Substitutions in a nanobody against the phosphohistidine phosphatase SixA

The surface this nanobody covers on Nocardioides SixA has an arginine-rich pocket, a neighboring helix that exposes proline, alanine and tyrosine side chains, and loops farther out. The structures here are computed, and so are the outcomes scored from them; nothing is measured.

Target sequence: MATVDGVSREILLVRHAKAEGYANTDHERALTERGVAEAAEAGRWLAQRGSVPELALVSDAIRARQTWAALAEAAGWALTPTFDNTLYEADSETALDVVRGLDDDVSAVVLVGHNPTMAYLAQVLDAGGSPQLATTGFPTAAVAVFEYDGPWADLGEGAARLVDVHTPPG

Starting nanobody: QVQLVESGGGLVQSGDSLRLSCTASGRTSSIKIMGWYRQAPGKRRELVADITDGGSTKYADSVKGRFTISRDNTKDTVYLQMNSLKPEDTAVYYCNAFDKASEDVYWGKGTQVTVSS

The predicted pose of the binder on its target:
């Protein structure tokens, strides 16, 4: 049993993988074949790290759903995600509030969403001002891994530590 | 695809003004947001101000009333007018841009602002 005093929480921020430029609506834009492959590569990277989230919050946009599917399959995760249109439209403050609302018995969460929200949320969380976030620019299929040692309701600016970043090769 | 180049930093005294500019080059036709972040040594990088292509602005509380962001879409340039500078404003100031078409976020290399008392 984990407690907030004795348990480091994990936050995974994922930008959806590369999508087609056009569809009937923006919400319906699907991943390219390269996007699917890069999402799977990110999943393999997460498996090698040993990252296993307890909760997945995924934008309802098709490209985010497809990113989740490829990523989770490759990571070996059996977790059923929550698909939420709020994450499709969220800015970084709204995305932070979503994480702040998590039940404290959740120790690890993955968010799959969009830029600029994922990139800016990573900047907001980062206690160390890590240059990796600026250097990468948070490209499609990027994953940022944060650790946080408090109740979710107290998560705020500079409260988490960036421990790793994955970006697809260029 | 997009490069950001800042200018206008320097050493000034408390109470002085400075104007920063940042010009985007490359594939700039769909840049939605431009803005400024700052980072002092040992501190996190924080938003100072941003502005959309339609002119909507957002400011950090610590700079409201003193700093003004503006944008010239024809030059792909964002400006930060910094008035009533305080030693606490000392930092490297980084330009940031969000491109709607690619959904990529870009950063400049930064310009140093130092405010002496």
């Amino acid at each position: 049993m984990a407690t907030v005093d004795g348990v480091s929480r994990e936050i995974l921020l994922v930008r959806h993988a590369k999508a087609e430029g056009y569809a009937n609506t923006d919400h319906e834009r699907a991943l390219t074949e390269r996007g699917v492959a890069e999402a799977a590569e990110a999943g393999r990277w997460l498996a090698q790290r040993g990252s296993v989230p307890e909760l997945a919050l995924v934008s309802d946009a098709i490209r985010a759903r497809q990113t989740w599917a490829a990523l989770a399959e490759a990571a070996g995760w059996a977790l059923t995600p929550t698909f939420d249109n709020t994450l499709y439209e969220a800015d970084s403050e709204t995305a932070l509030d979503v994480v702040r609302g998590l039940d404290d018995d959740v120790s690890a969460v993955v968010l799959v969403g969009h830029n600029p929200t994922m990139a800016y949320l990573a900047q907001v969380l980062d206690a160390g001002g890590s240059p990796q976030l600026a250097t990468t620019g948070f490209p499609t299929a990027a994953v940022a891994v944060f650790e946080y040692d408090g109740p979710w309701a107290d998560l705020g600016e500079g409260a988490a530590r960036l421990v790793d970043v994955h970006t697809p090769p260029g | 695809q997009v490069q950001l180049v800042e200018s206008g930093g320097g050493l000034v005294q408390s109470g002085d003004s400075l104007r920063l500019s940042c010009t985007a080059s490359g594939r700039t036709s769909s840049i939605k947001i431009m803005g400024w972040y700052r980072q002092a040594p040992g501190k996190r990088r924080e938003l100072v101000a941003d502005i959309t292509d339609g002119g909507s602005t957002k400011y950090a509380d610590s700079v409201k009333g003193r700093f003004t962001i503006s944008r010239d879409n024809t030059k792909d340039t964002v400006y930060l007018q910094m008035n009533s500078l305080k030693p606490e404003d000392t930092a490297v100031y980084y330009c940031n841009a969000f491109d709607k078409a690619s959904e990529d976020v870009y950063w400049g290399k930064g310009t140093q602002v130092t405010v002496s008392s």

Numbering runs sequentially along each chain, with no antibody scheme. The binder's CDR3 reaches the pocket and helix, while in its framework Q39 hydrogen bonds to the backbone of target G129, R44 forms a salt bridge with target E157, and W107 rests against target Q123 and A134. Each mutant is built on and compared with the baseline, meaning the best design so far. Substitutions are always in the binder.

The first mutant is F98->H, in CDR3, where the phenylalanine lies against target N115 and P116. Adding it should make binding much weaker. The mutant has no reliable docked arrangement. Proline pairs well with aromatic faces, and histidine's smaller, more polar ring is probably a poor replacement there.

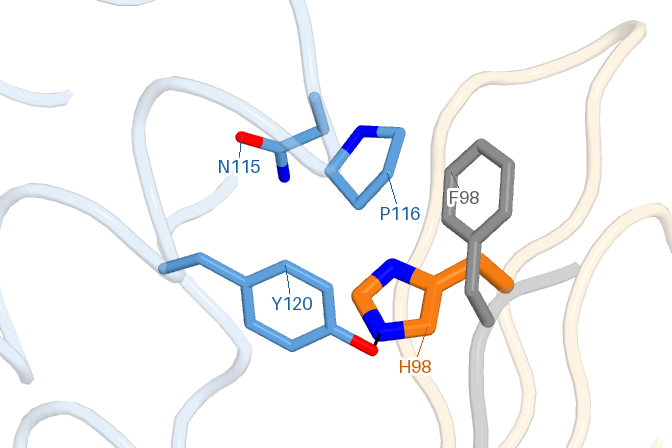
F98->H beside target N115, P116 and Y120, with the old side chain in gray, the new one in orange and target residues in blue. Only one of the repeated predictions is pictured each time, with dashes for its possible hydrogen bonds; the text follows the consensus of the predictions, so the two can differ.

I33->S changes a CDR1 residue that only grazes target P116 and Y120. With serine present, the binder's hold is predicted to loosen greatly. S33 still brushes Y120, and a salt bridge appears elsewhere, between binder K58 and target E93. So little lost contact hardly explains the drop; isoleucine may help support the binder's own loops.

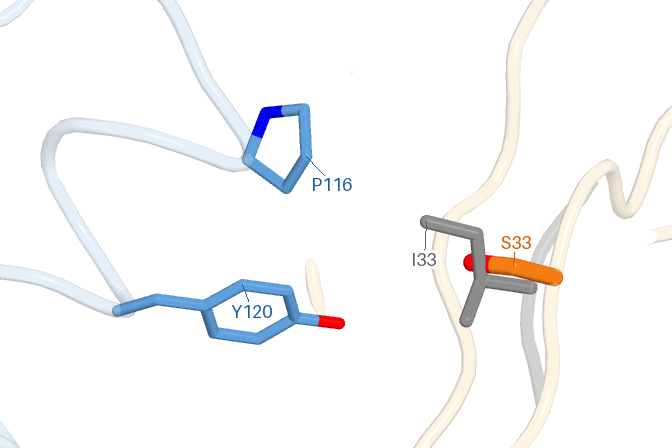
I33->S with target P116 and Y120.

E103->M sits in CDR3, at the pocket. The glutamate forms salt bridges with target R29 and R63 and hydrogen bonds to target H16, while its backbone bonds to target R15 and N115. It also lies near the like charge of target D26. This mutant is likely far looser than the baseline. No dependable complex emerges, presumably because methionine offers length but no charge for the arginines.

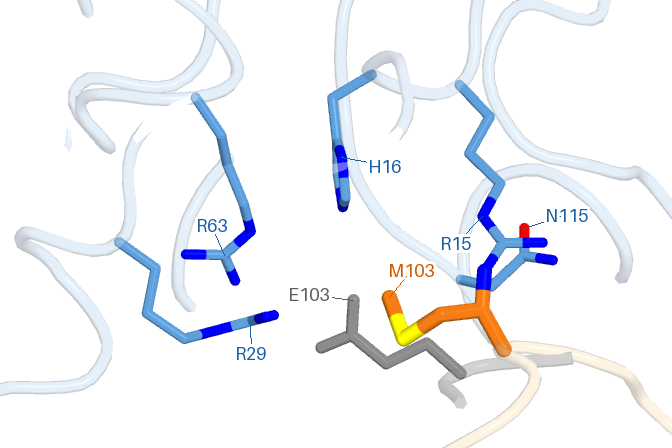
E103->M among target R15, H16, R29, R63 and N115.

I33->N returns to the isoleucine at the fringe of target P116 and Y120. Predicted affinity is badly compromised. N33 keeps no consistent contact with the target. The contacts again say little, though a polar amide may be unable to fill the isoleucine's place within the binder.

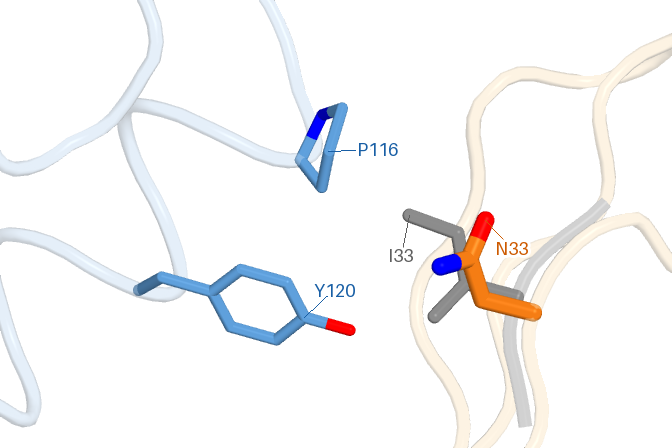
I33->N with target P116 and Y120.

V105->I adds a carbon to the CDR3 valine that nestles against target P116, A119 and Y120. The modelled takeaway is that binding deteriorates. Isoleucine touches the same residues, so the contacts alone don't account for it. My inference is that valine already fills the space and extra bulk spoils the fit.

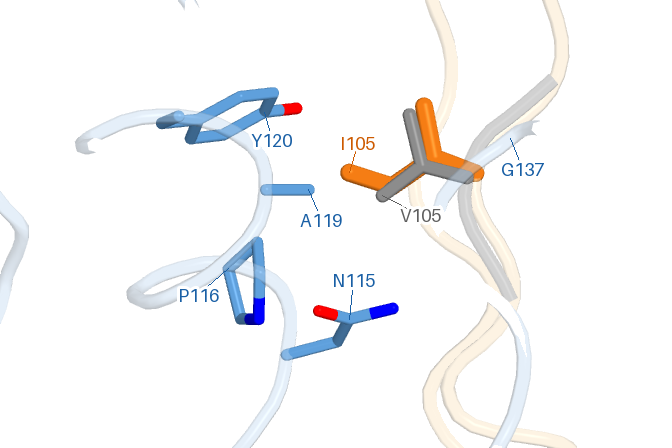
V105->I facing target P116, A119 and Y120.

E103->S shortens the side chain that pairs with target R29 and R63. For this mutant, the computed association is strongly disfavored relative to the baseline. It finds no convincing placement on the target. Serine can hydrogen bond, but it probably lacks both the reach and the charge this pocket needs.

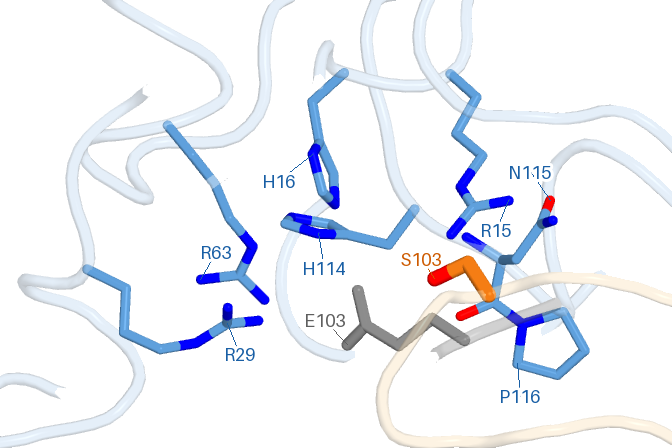
E103->S laid onto the baseline's pose, near target R15, H16, R29 and R63.

V105->A trims the valine lying on target P116, A119 and Y120. Making this substitution should weaken binding a great deal. The complex can no longer be modelled with confidence. A lone methyl likely leaves the nonpolar patch underfilled, and here too small costs more than too large.

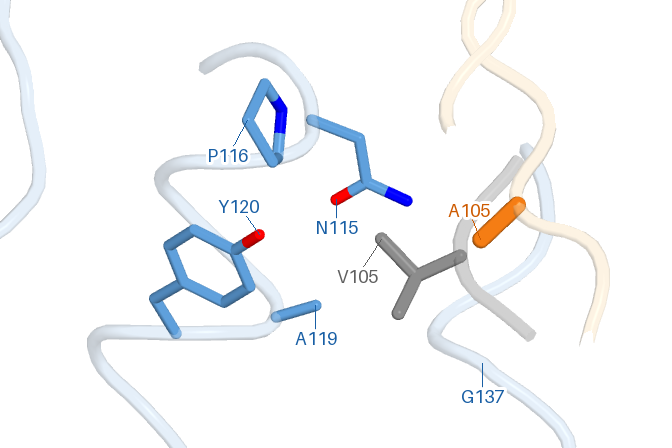
V105->A facing target P116, A119 and Y120.

S102->K alters a CDR3 residue that hydrogen bonds to target R15 through its backbone. Provided lysine is there, the hold is expected to loosen. The backbone bond survives and the side chain gains no partner. A larger residue may suit this part of the loop less well, and a positive charge near the target's arginines could add to the cost.

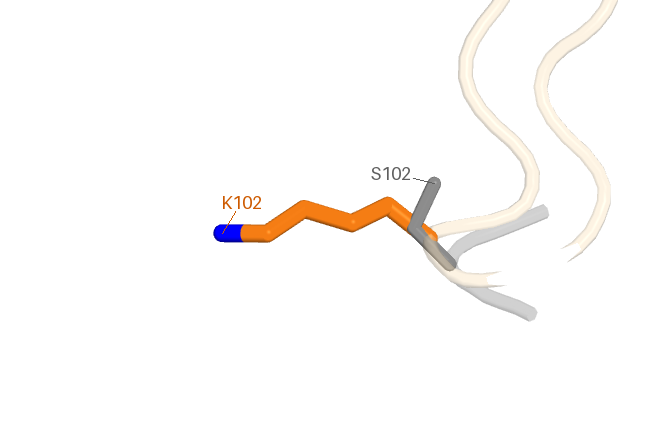
S102->K, with no target residue close enough to be drawn.

E103->V puts a branched hydrocarbon where the glutamate meets target R29, R63 and H16. The prediction is a far looser binder than the baseline, and the docking becomes uncertain. Methionine, serine and valine differ in size and polarity but are all neutral, which points to the missing carboxylate as the common cause.

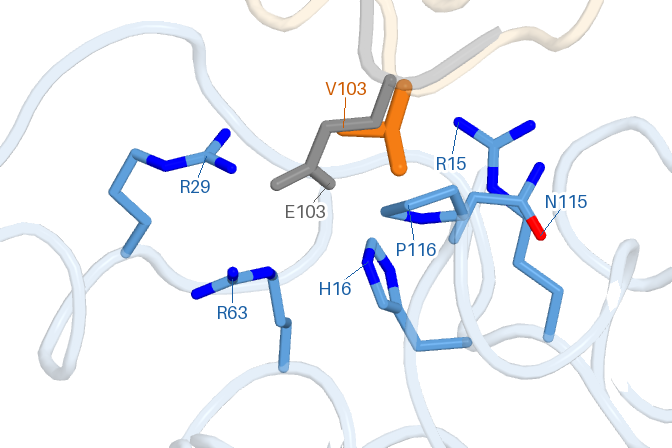
E103->V laid onto the baseline's pose, near target R15, H16, R29 and R63.

I33->V removes a single carbon from the residue skimming target P116 and Y120. Computed affinity is severely compromised. V33 makes no lasting target contact. Since valine is also nonpolar and branched, hydrophobicity alone seems insufficient. Isoleucine's full size may matter for shaping the binding face, although the contacts cannot establish that.

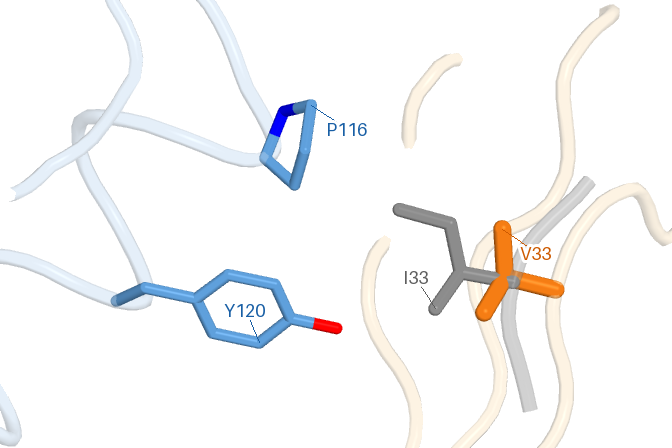
I33->V with target P116 and Y120.

D104->E lengthens the CDR3 acid that forms a salt bridge with target R15. The upshot in the model is that binding improves. Glutamate keeps the same salt bridge, and its extra methylene plausibly lets the carboxylate meet the arginine with less strain. This mutant becomes the baseline, and E104 is carried forward.

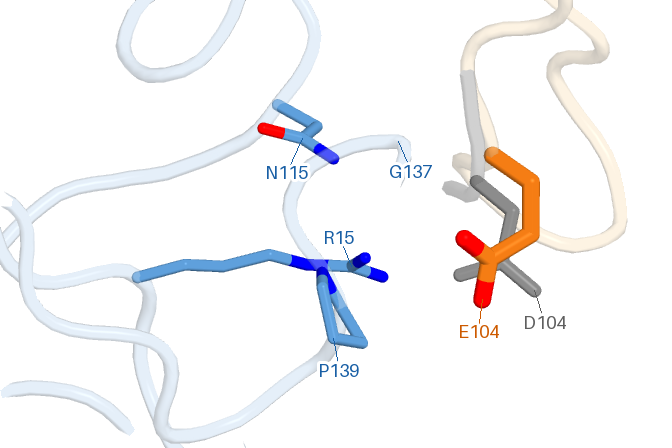
D104->E beside target R15, N115, G137 and P139.

S102->H replaces a serine that, in the new baseline, has only marginal contact with target R15. With histidine, association is predicted to be less favorable than in the baseline. The contact with R15 stays just as faint. As with lysine, added bulk earns nothing from the target, so the penalty may come from the loop preferring a small residue.

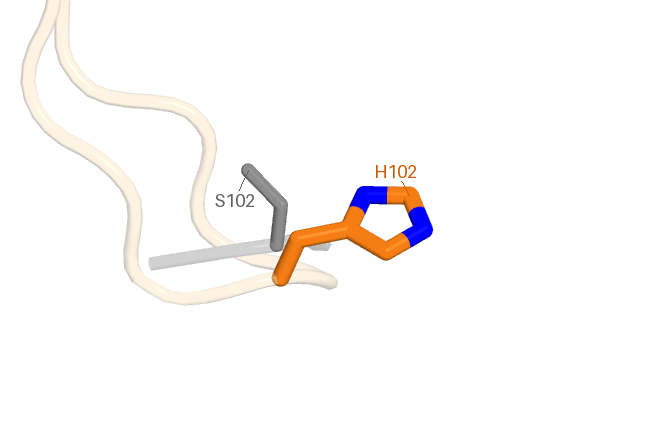
S102->H, with no target residue close enough to be drawn.

E104->L swaps the glutamate paired with target R15 for a nonpolar side chain. Introducing it should leave binding much weaker. No trustworthy binding mode is found. Aspartate and glutamate both support the complex, so the negative charge is probably the main requirement, with length a refinement.

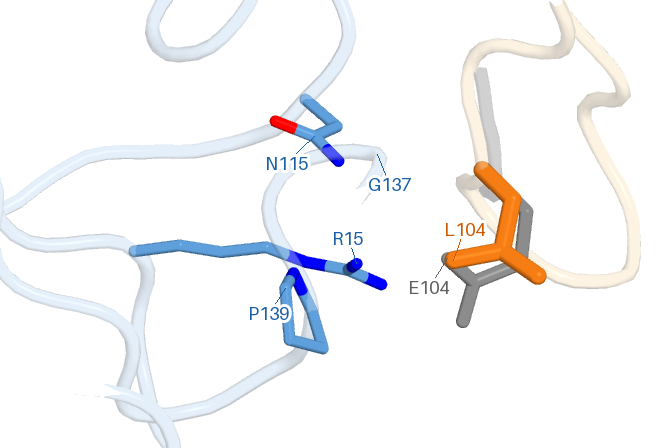
E104->L laid onto the baseline's pose, near target R15, N115, G137 and P139.

N96->Y is at the base of CDR3, where the asparagine both hydrogen bonds to target Y120 and lies against it. With tyrosine in place, the hold is expected to loosen sharply. The model cannot settle on a complex. A large ring likely crowds Y120 while giving up the compact amide's hydrogen bond.

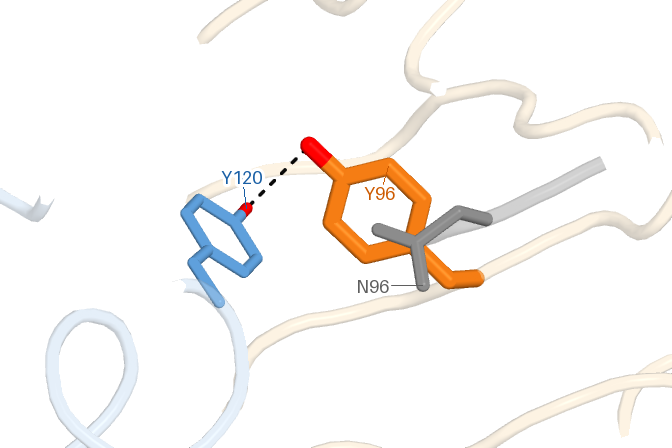
N96->Y next to target Y120.

T57->I is in CDR2, at a threonine with no regular target contact. This mutant is likely tighter than the baseline. I57 makes no regular contact either, so the interface doesn't explain the gain; an indirect effect on the binder's own structure is possible. The baseline now carries D104->E/T57->I.

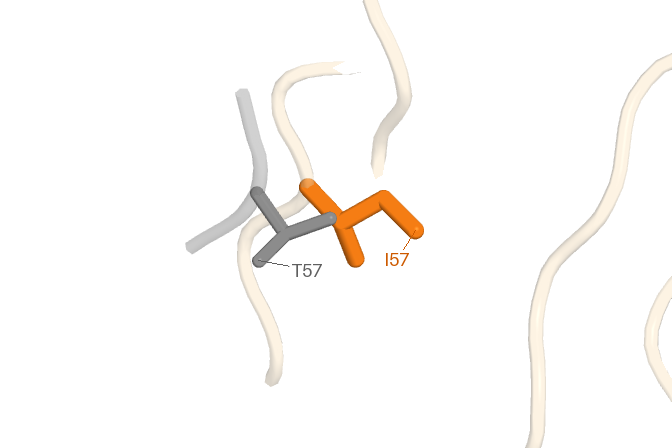
T57->I, with no target residue close enough to be drawn.

V105->T keeps the shape of the valine set against target P116, A119 and Y120, exchanging a methyl for a hydroxyl. Modelled affinity is heavily compromised, and the binder's position becomes unreliable. Burying a hydroxyl on this nonpolar patch is probably costly. Taken with alanine and isoleucine, this suggests that the site selects for both size and hydrophobicity.

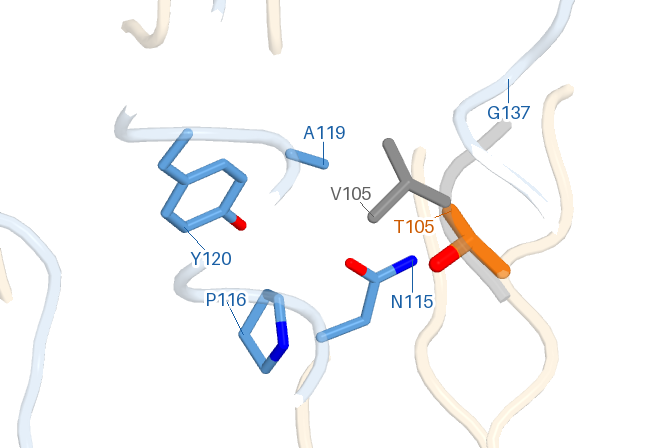
V105->T facing target P116, A119 and Y120.

F98->Y adds a hydroxyl to the ring resting on target N115 and P116. The computed takeaway is that binding holds about steady. Tyrosine preserves the packing and adds a hydrogen bond to the N115 backbone, which may only repay the cost of taking the hydroxyl out of water. Set beside histidine, it suggests that the six-membered ring is what counts. The baseline keeps F98.

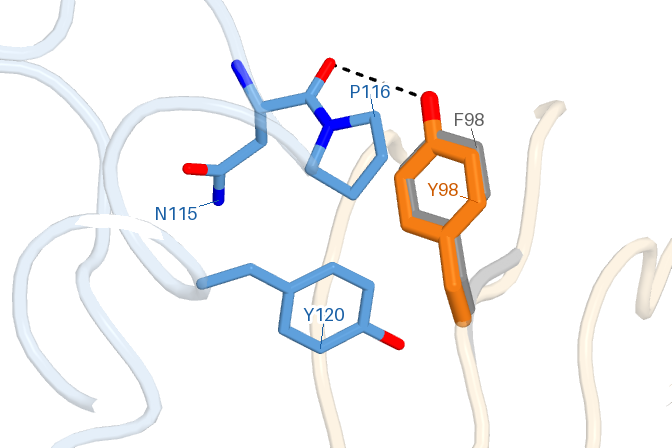
F98->Y beside target N115, P116 and Y120.

The best design overall is D104->E/T57->I, with a confidently modelled interface and better predicted binding than the start.

Final nanobody: QVQLVESGGGLVQSGDSLRLSCTASGRTSSIKIMGWYRQAPGKRRELVADITDGGSIKYADSVKGRFTISRDNTKDTVYLQMNSLKPEDTAVYYCNAFDKASEEVYWGKGTQVTVSS

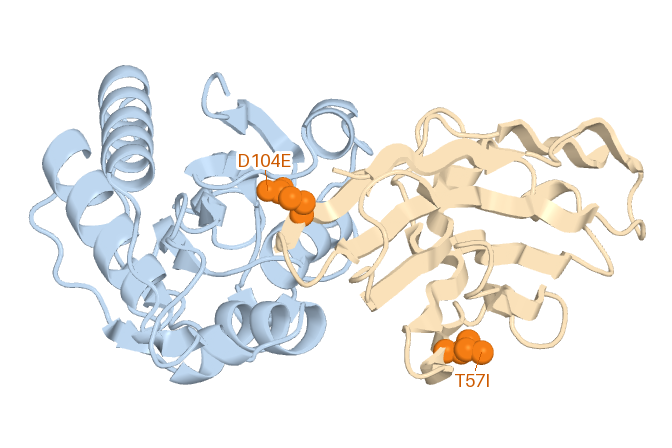
The whole final complex, with the target in pale blue, the binder in pale orange and the side chains changed by D104->E/T57->I as orange spheres.

For this target, the predictions favor a CDR3 that brings acids to the arginines and closely fitted side chains to the helix. Binder E103 pairs with target R29 and R63, and binder position 104 pairs with target R15, preferably as glutamate. Every neutral replacement tried at either position does much worse. On the helix, the preference is for valine at binder 105 against target P116, A119 and Y120, phenylalanine or tyrosine at binder 98 against target N115 and P116, and the compact asparagine at binder 96 against target Y120. The framework contacts of Q39, R44 and W107 persist in the final model but are untested by substitution.

The predictions argue against changing the size or polarity of binder V105, putting histidine at 98, or adding bulk at 96 or 102. They also favor isoleucine at binder 33 and 57, although these touch the target little or not at all, so a residue with few contacts should not be assumed free to change.